Fitting a nanobody to a DUF5615 protein

A surface that mixes oily side chains with charged ones poses an awkward chemical problem. A binder gains by shielding the oily parts from water, but it pays for any polar group it buries without supplying a new partner. Our target, a DUF5615 domain-containing protein from Nostocales, offers such a surface, with leucines and a valine lying among acidic and basic residues on a largely helical site.

The target sequence, which may be one domain of the protein, is: MNNLRFLADVHISPLTVAALKLKGYDILQSTDLLPNTAADVDILGLARVEGRIIITQDLNFLMLITMNLI

The starting binder is a nanobody of 119 residues: QVQLQESGGGLVQSGGSLRLSCAASRNISSLIGVGWYRQAPGNQRELVASITRNGFLYYVDSVKGRFTISRDIAENTVYLQMNSLNPEDTAVYYCKGILRVGPFTYTYWGKGTQVTVSS

All structures and binding outcomes here are computed predictions, and none is measured in an experiment. Residues are numbered sequentially along each chain, without an antibody numbering scheme.

In the starting model, the nanobody's second binding loop, CDR2, lays Phe56 and Tyr58 against the target, while Thr52 and Asn54 hydrogen-bond to target Glu50. CDR1 touches target Leu28, and CDR3 reaches target residues including Lys21, Asp26 and Asp32. Each step mutates the best design so far, called the parent, and is compared with it.

Does the binder mutation Phe56→Glu send predicted binding up, down or nowhere? Down, by a long way. In the parent, this CDR2 ring rests on target Leu34, Gly45, Leu46 and Val49. With glutamate, the model finds no convincing placement for the nanobody. A likely reason is that a carboxylate would have to shed water to enter this nonpolar patch, with little in return. The parent stays.

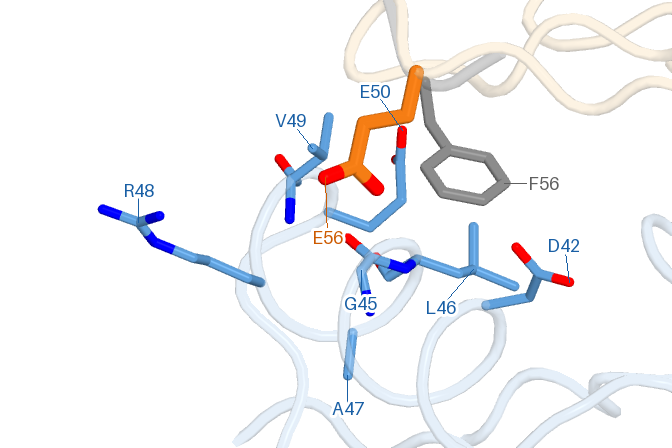
Binder Phe56→Glu is laid onto the parent's pose near target Gly45, Leu46 and Val49, with the old side chain gray, the new one orange and target residues blue. In every panel, a dashed line is a polar contact in that particular model; the description keeps to bonds found in a majority of the models.

What happens to binding with Gly33→Lys in the binder's CDR1? It is predicted to increase. Glycine only grazes target Leu33, whereas lysine lies against that residue and hydrogen-bonds to its backbone. Lysine's hydrocarbon stem and polar tip plausibly suit this double job. Nearby contacts shift too: binder Ile32 gains contact with target Leu33, while binder Ser50 loses its hydrogen bond there. This variant becomes the parent.

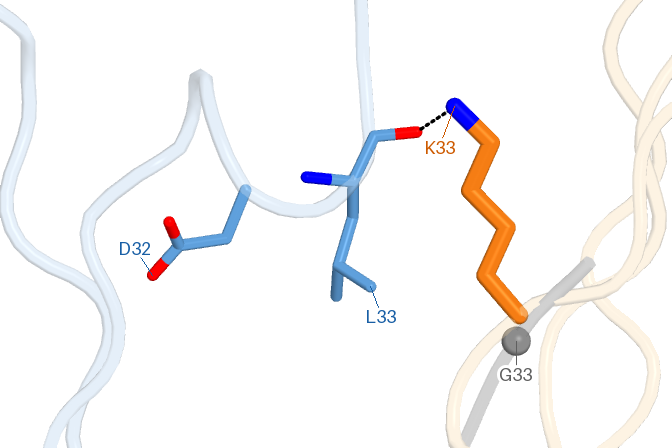
Binder Gly33→Lys is shown beside target Asp32 and Leu33.

True or false: with Arg100→Lys and Pro103→Glu in CDR3, the nanobody is predicted to bind less well than the parent. True, and much less well. Binder Arg100 forms a salt bridge with target Asp26, hydrogen-bonds to the backbone of target Ile27 and touches target Leu28, while binder Pro103 rests on target Lys21 and Leu22. The double mutant has no reliable pose. Either change could be responsible, and neither is kept.

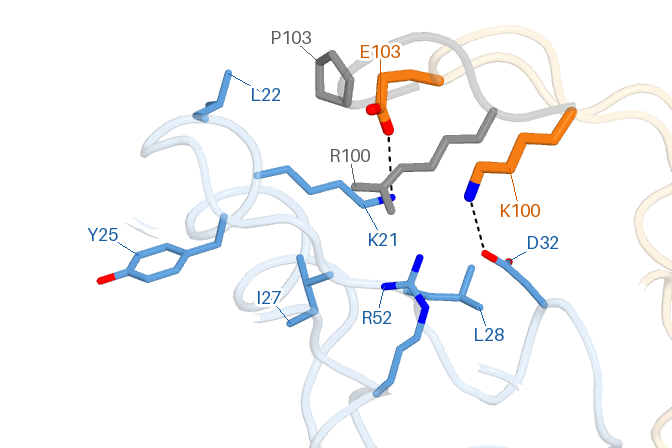
Binder Arg100→Lys and Pro103→Glu are shown with target Lys21, Leu22, Ile27 and Leu28.

Where does the binder's Ser50→Val variant stand relative to the parent? Ahead of it in predicted binding. This CDR2 serine now only brushes target Leu33, and valine brushes both target Leu33 and Leu34. Elsewhere, binder Thr52 gains contact with target Leu46, and binder Tyr58 with target Ala38. A small nonpolar group may sit more comfortably by the leucines and help the loop settle. Val50 joins Lys33 in the parent.

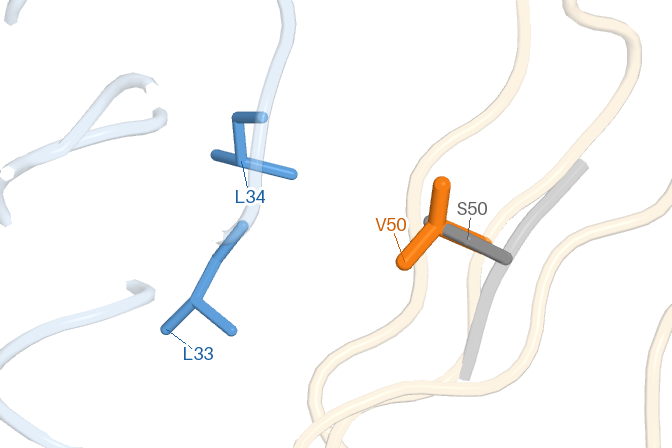
Binder Ser50→Val is shown next to target Leu33 and Leu34.

Does Thr52→Asp in the binder's CDR2 favor or disfavor binding? The prediction strongly disfavors it. Threonine touches target Leu46 and Glu50 and hydrogen-bonds to that glutamate. Aspartate yields no dependable complex, probably because it replaces a hydrogen-bond donor with a negative charge right beside another one. Threonine stays.

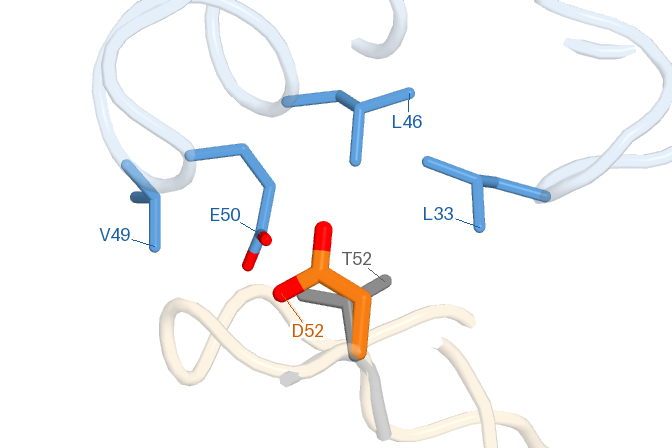
Binder Thr52→Asp is laid onto the parent's pose near target Leu33, Leu46 and Glu50.

Up, down or flat: how does Val50→Phe in the binder affect predicted binding? Sharply down. The ring makes fuller contact with target Leu34 than valine does, but binder Ile32, Thr52 and Tyr58 lose their respective contacts with target Leu28, Leu46 and Ala38. The extra bulk seems to prop the surfaces apart, so a local gain comes at a wider cost. The parent keeps valine.

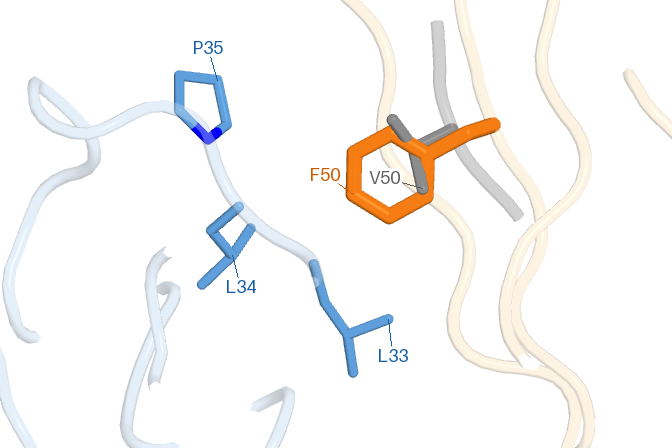
Binder Val50→Phe is shown with target Leu33, Leu34 and Pro35.

What happens if the binder takes Asn54→Arg and Arg100→Thr together? Predicted binding increases. In CDR2, Arg54 keeps asparagine's contacts with target Val49 and Glu50, but its side chain hydrogen-bonds to the backbone of Glu50 instead of Val49. It also comes near the like charge of target Arg5.

In CDR3, Thr100 only skims target Leu28. It gives up the salt bridge to target Asp26 and the hydrogen bond to target Ile27, but also removes a positive charge from the vicinity of target Arg52. Both mutations involve trade-offs, and neither can be credited alone. Both pass into the new parent.

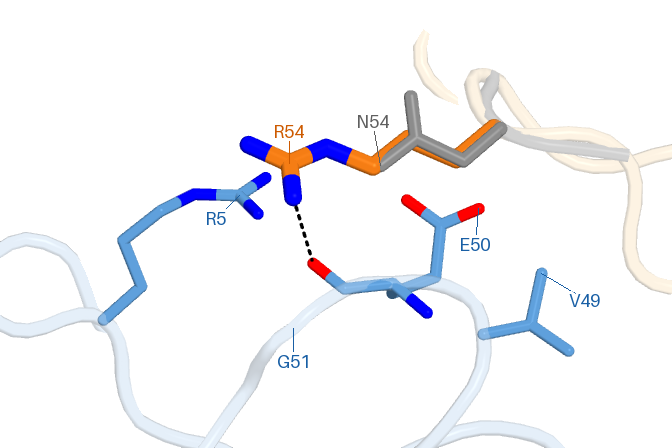
Binder Asn54→Arg is shown with target Arg5, Val49, Glu50 and Gly51.

True or false: Arg54→Ser leaves the binder with weaker predicted binding than its parent. True, by a wide margin. Serine still touches target Val49 and Glu50 and makes a hydrogen bond to the latter, but the bonds involving either partner's backbone at this position disappear. Binder Thr52 also stops packing against target Leu46 and Glu50, and binder Ile32 leaves target Leu28. Arginine, which stays, may help hold the loop in register.

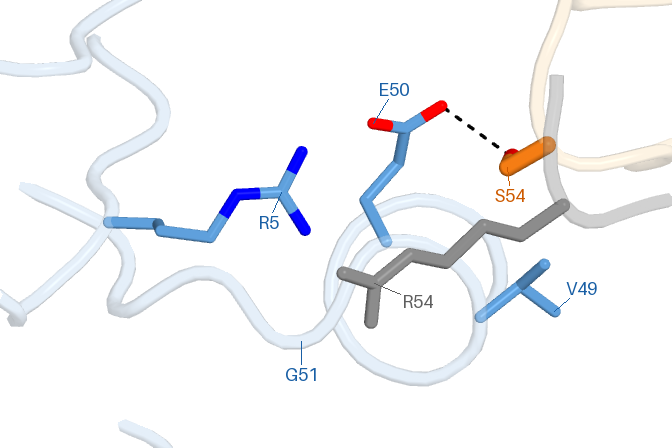
Binder Arg54→Ser is shown near target Arg5, Val49 and Glu50.

Where does Ile98→Val in the binder's CDR3 stand against the parent? About level in predicted binding. Although Ile98 touches target Asp32 and Leu33 in the starting design, it has no lasting contact in this parent, and neither does valine. That may be why trimming it matters little, even though binder Arg54 loses its hydrogen bond to the backbone of target Glu50. The mutation is not carried forward.

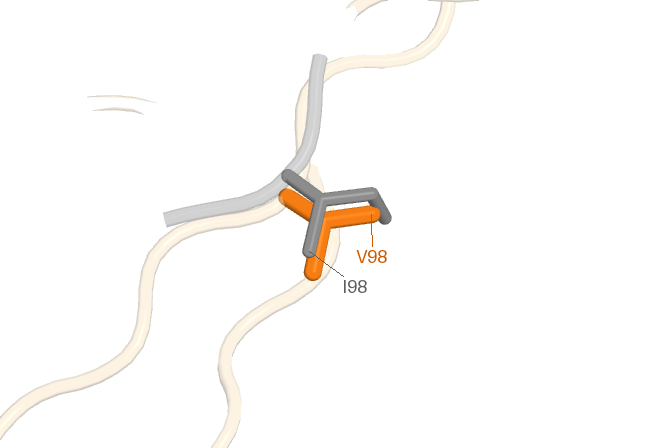
Binder Ile98→Val is shown with no target residue close enough to draw.

Does Phe56→Glu favor or disfavor binding when made in the current parent? It heavily disfavors predicted binding, as before. The binder's ring now touches target Asp42 as well as Leu34, Gly45, Leu46 and Val49, and glutamate again leaves the model without a trustworthy pose. The gains made elsewhere apparently cannot offset placing an acid on an oily patch with an acidic rim. Phe56 stays.

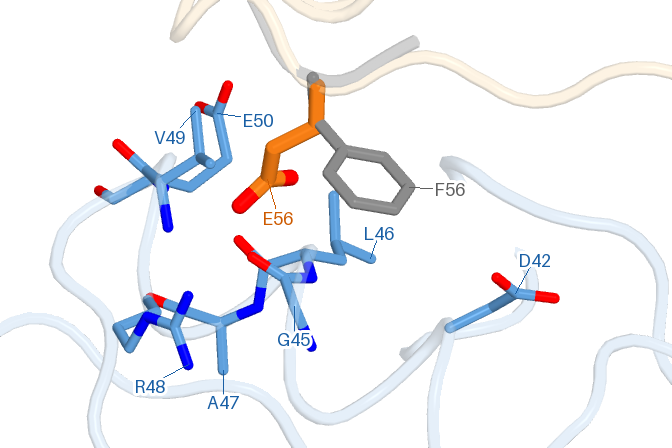
Binder Phe56→Glu is laid onto the current parent's pose beside target Asp42, Gly45, Leu46 and Val49.

Is predicted binding up, down or flat with Phe56→His in the binder? Down, though less steeply than with glutamate. Histidine still lies on target Leu34, Gly45, Leu46 and Val49, but no longer reaches target Asp42. Its smaller, more polar ring probably covers this patch less effectively, and the parent is unchanged.

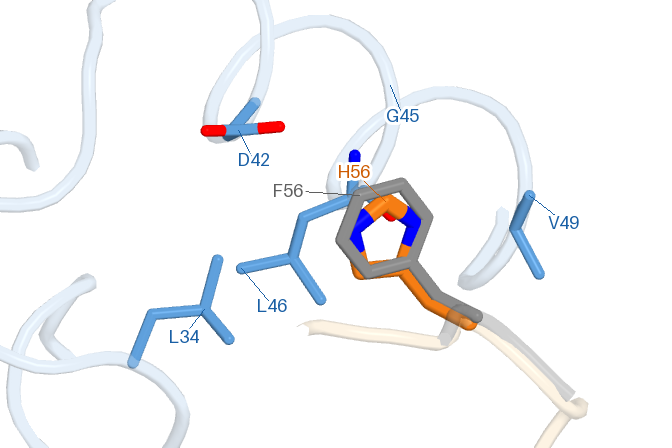
Binder Phe56→His is shown with target Leu34, Asp42, Gly45, Leu46 and Val49.

What does the binder mutation Thr52→Ala do to binding? It causes a large predicted decrease. Alanine has neither the hydroxyl that bonds to target Glu50 nor threonine's reach toward target Leu46, and no clear docking arrangement emerges. Since alanine is neutral, avoiding a negative charge appears to be only part of what this position needs. The mutation is dropped.

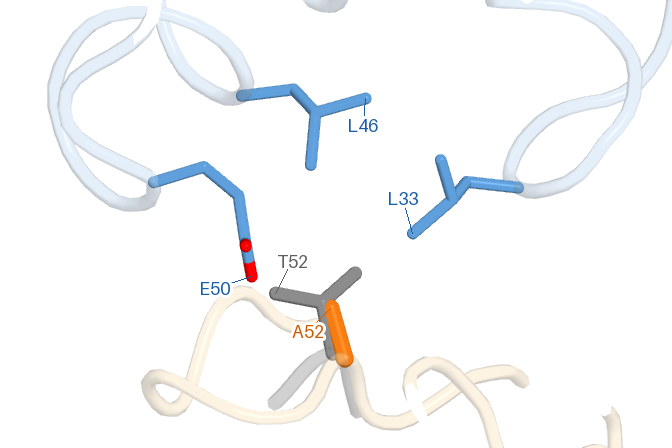
Binder Thr52→Ala is shown beside target Leu33, Leu46 and Glu50.

True or false: with Thr52→His, the nanobody is expected to bind less well than the parent. True, far less well. Histidine can donate a hydrogen bond, yet the model cannot place this variant with any certainty. The ring may be too large, or the wrong shape, to reproduce threonine's fit against target Leu46 and Glu50. Thr52 remains.

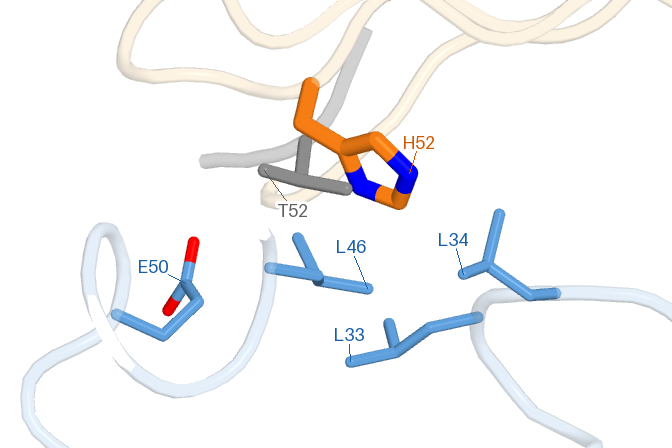
Binder Thr52→His is shown among target Leu33, Leu34, Leu46 and Glu50.

Where does Phe56→Leu put the binder relative to the parent? Behind it in predicted binding. Like histidine, leucine keeps the contacts with target Leu34, Gly45, Leu46 and Val49 and loses the one with target Asp42. Leucine is thoroughly nonpolar, which suggests that phenylalanine's size and flat face matter along with its oiliness. The parent keeps the ring.

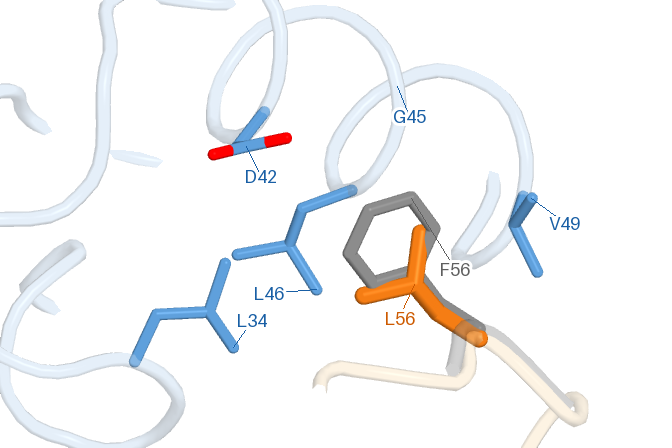
Binder Phe56→Leu is shown against target Leu34, Asp42, Gly45, Leu46 and Val49.

Does Arg53→Ser in the binder's CDR2 favor or disfavor binding? In the prediction it does neither to any clear degree. Arginine hydrogen-bonds to target Glu50 through its own backbone, while serine does so through its side chain. The long charged arm therefore seems dispensable here, but with no gain from the swap, Arg53 stays.

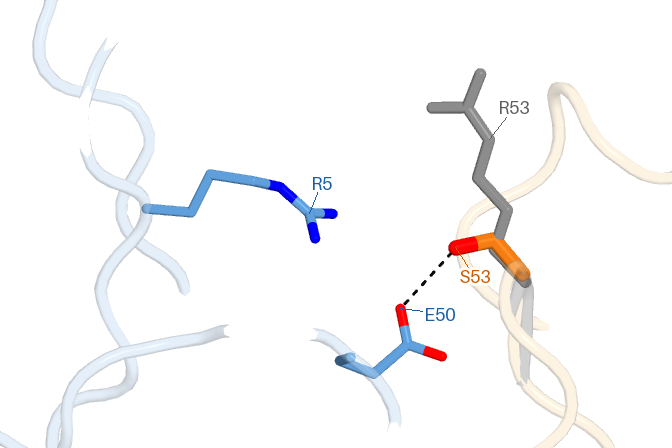
Binder Arg53→Ser is shown with target Arg5 and Glu50.

Up, down or flat: which way does Arg54→Pro in the binder move predicted binding? A long way down. Proline still touches target Val49 and Glu50, but has neither a backbone NH nor a side-chain donor, and this position's hydrogen bonds vanish. As with serine, binder Thr52 loses its packing against target Leu46 and Glu50. Both results suggest that the bonds at position 54 help seat the neighboring threonine. Arginine is retained.

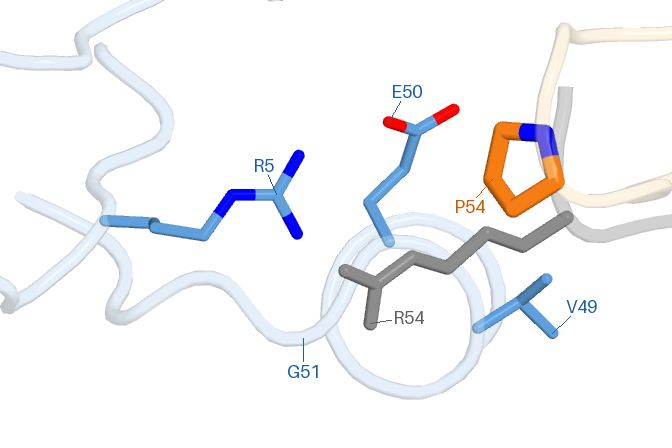
Binder Arg54→Pro is shown near target Arg5, Val49, Glu50 and Gly51.

What happens when the binder carries Thr52→Lys? Predicted binding falls steeply. A positive charge might look like a natural partner for target Glu50, but threonine's contacts with that residue and target Leu46 give way to a complex with no settled pose. Charge pairing apparently cannot make up for a poor fit, and the parent stands.

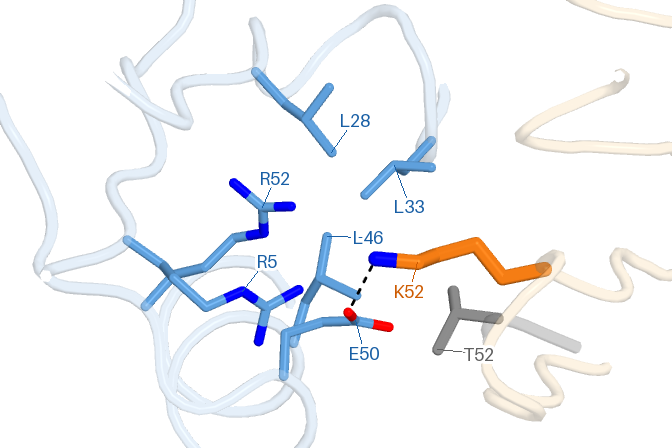
Binder Thr52→Lys is shown with target residues including Leu33, Leu46 and Glu50.

True or false: Thr52→Tyr and Arg53→Lys together weaken the nanobody's predicted binding. True, and greatly. Tyrosine touches target Leu33, Leu46 and Glu50 and hydrogen-bonds to the backbone of Leu33, but threonine's bond to Glu50 is gone, and Lys53 hardly reaches that glutamate. Binder Gly55 picks up a backbone bond to it, while binder Phe56 loses target Leu34 and binder Tyr58 loses target Ala38. Crowding by tyrosine would fit the other results at position 52, though this step cannot separate the two mutations. Neither is kept.

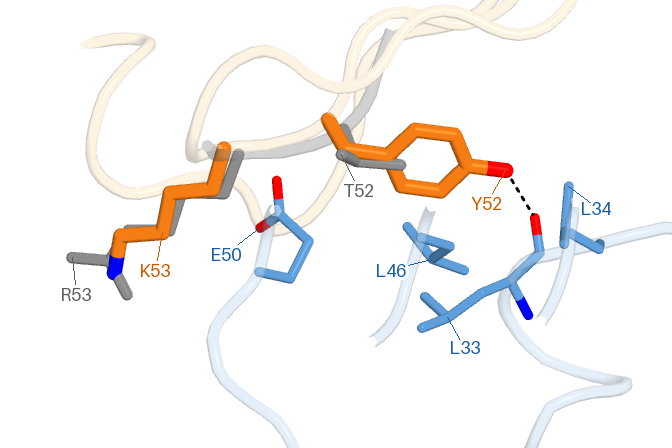
Binder Thr52→Tyr and Arg53→Lys are shown with target Leu33, Leu34, Leu46 and Glu50.

Where does Tyr58→Phe in the binder's CDR2 stand relative to the parent? Roughly level in predicted binding. The ring still rests on target Leu34, Pro35 and Asp42, losing only target Ala38. The hydroxyl seems to add little, and the parent stays as it is.

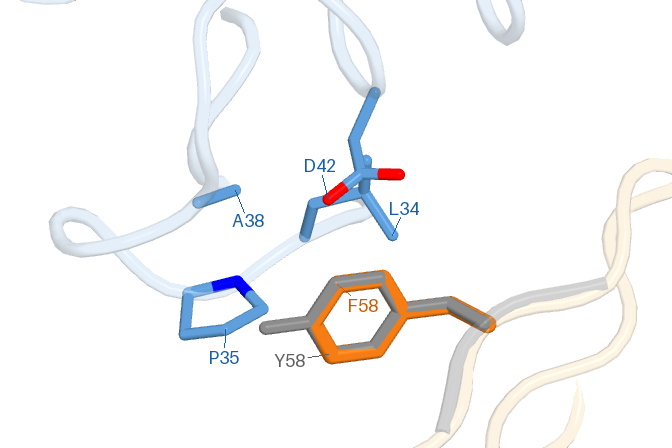
Binder Tyr58→Phe is shown beside target Leu34, Pro35, Ala38 and Asp42.

The best design overall carries Gly33→Lys, Ser50→Val, Asn54→Arg and Arg100→Thr. It is predicted to bind far better than the starting nanobody, and its interface is modelled with confidence.

Its sequence is: QVQLQESGGGLVQSGGSLRLSCAASRNISSLIKVGWYRQAPGNQRELVAVITRRGFLYYVDSVKGRFTISRDIAENTVYLQMNSLNPEDTAVYYCKGILTVGPFTYTYWGKGTQVTVSS

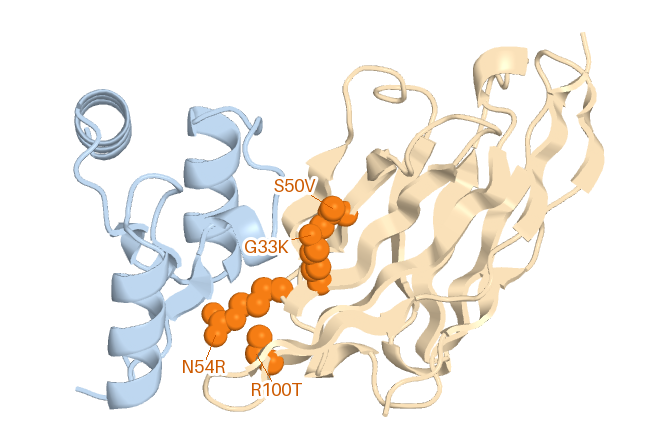
The whole final complex is shown with the target pale blue, the binder pale orange and the side chains that differ from the start as orange spheres.

The predictions favor a binder whose CDR2 covers the target's nonpolar patch while supplying hydrogen bonds to target Glu50. At binder position 56 they favor a broad, nonpolar ring over target Leu34, Gly45, Leu46 and Val49, with phenylalanine ahead of histidine and leucine and far ahead of glutamate. At position 52 they favor threonine, which combines compact packing with a hydroxyl for target Glu50. At position 54, arginine and its backbone hydrogen bonding fare much better than serine or proline, despite the nearby target Arg5.

Around that core, the predictions favor lysine at binder position 33, reaching the backbone of target Leu33, and a small nonpolar side chain at binder position 50. They tolerate serine at 53, phenylalanine at 58 and valine at 98, and the salt bridge from binder Arg100 can go, at least when Arg54 arrives with it. The changes to avoid in the binder are acids at 52 or 56, a bulky ring at 50, shrinking or enlarging Thr52, and the pairing of Lys100 with Glu103.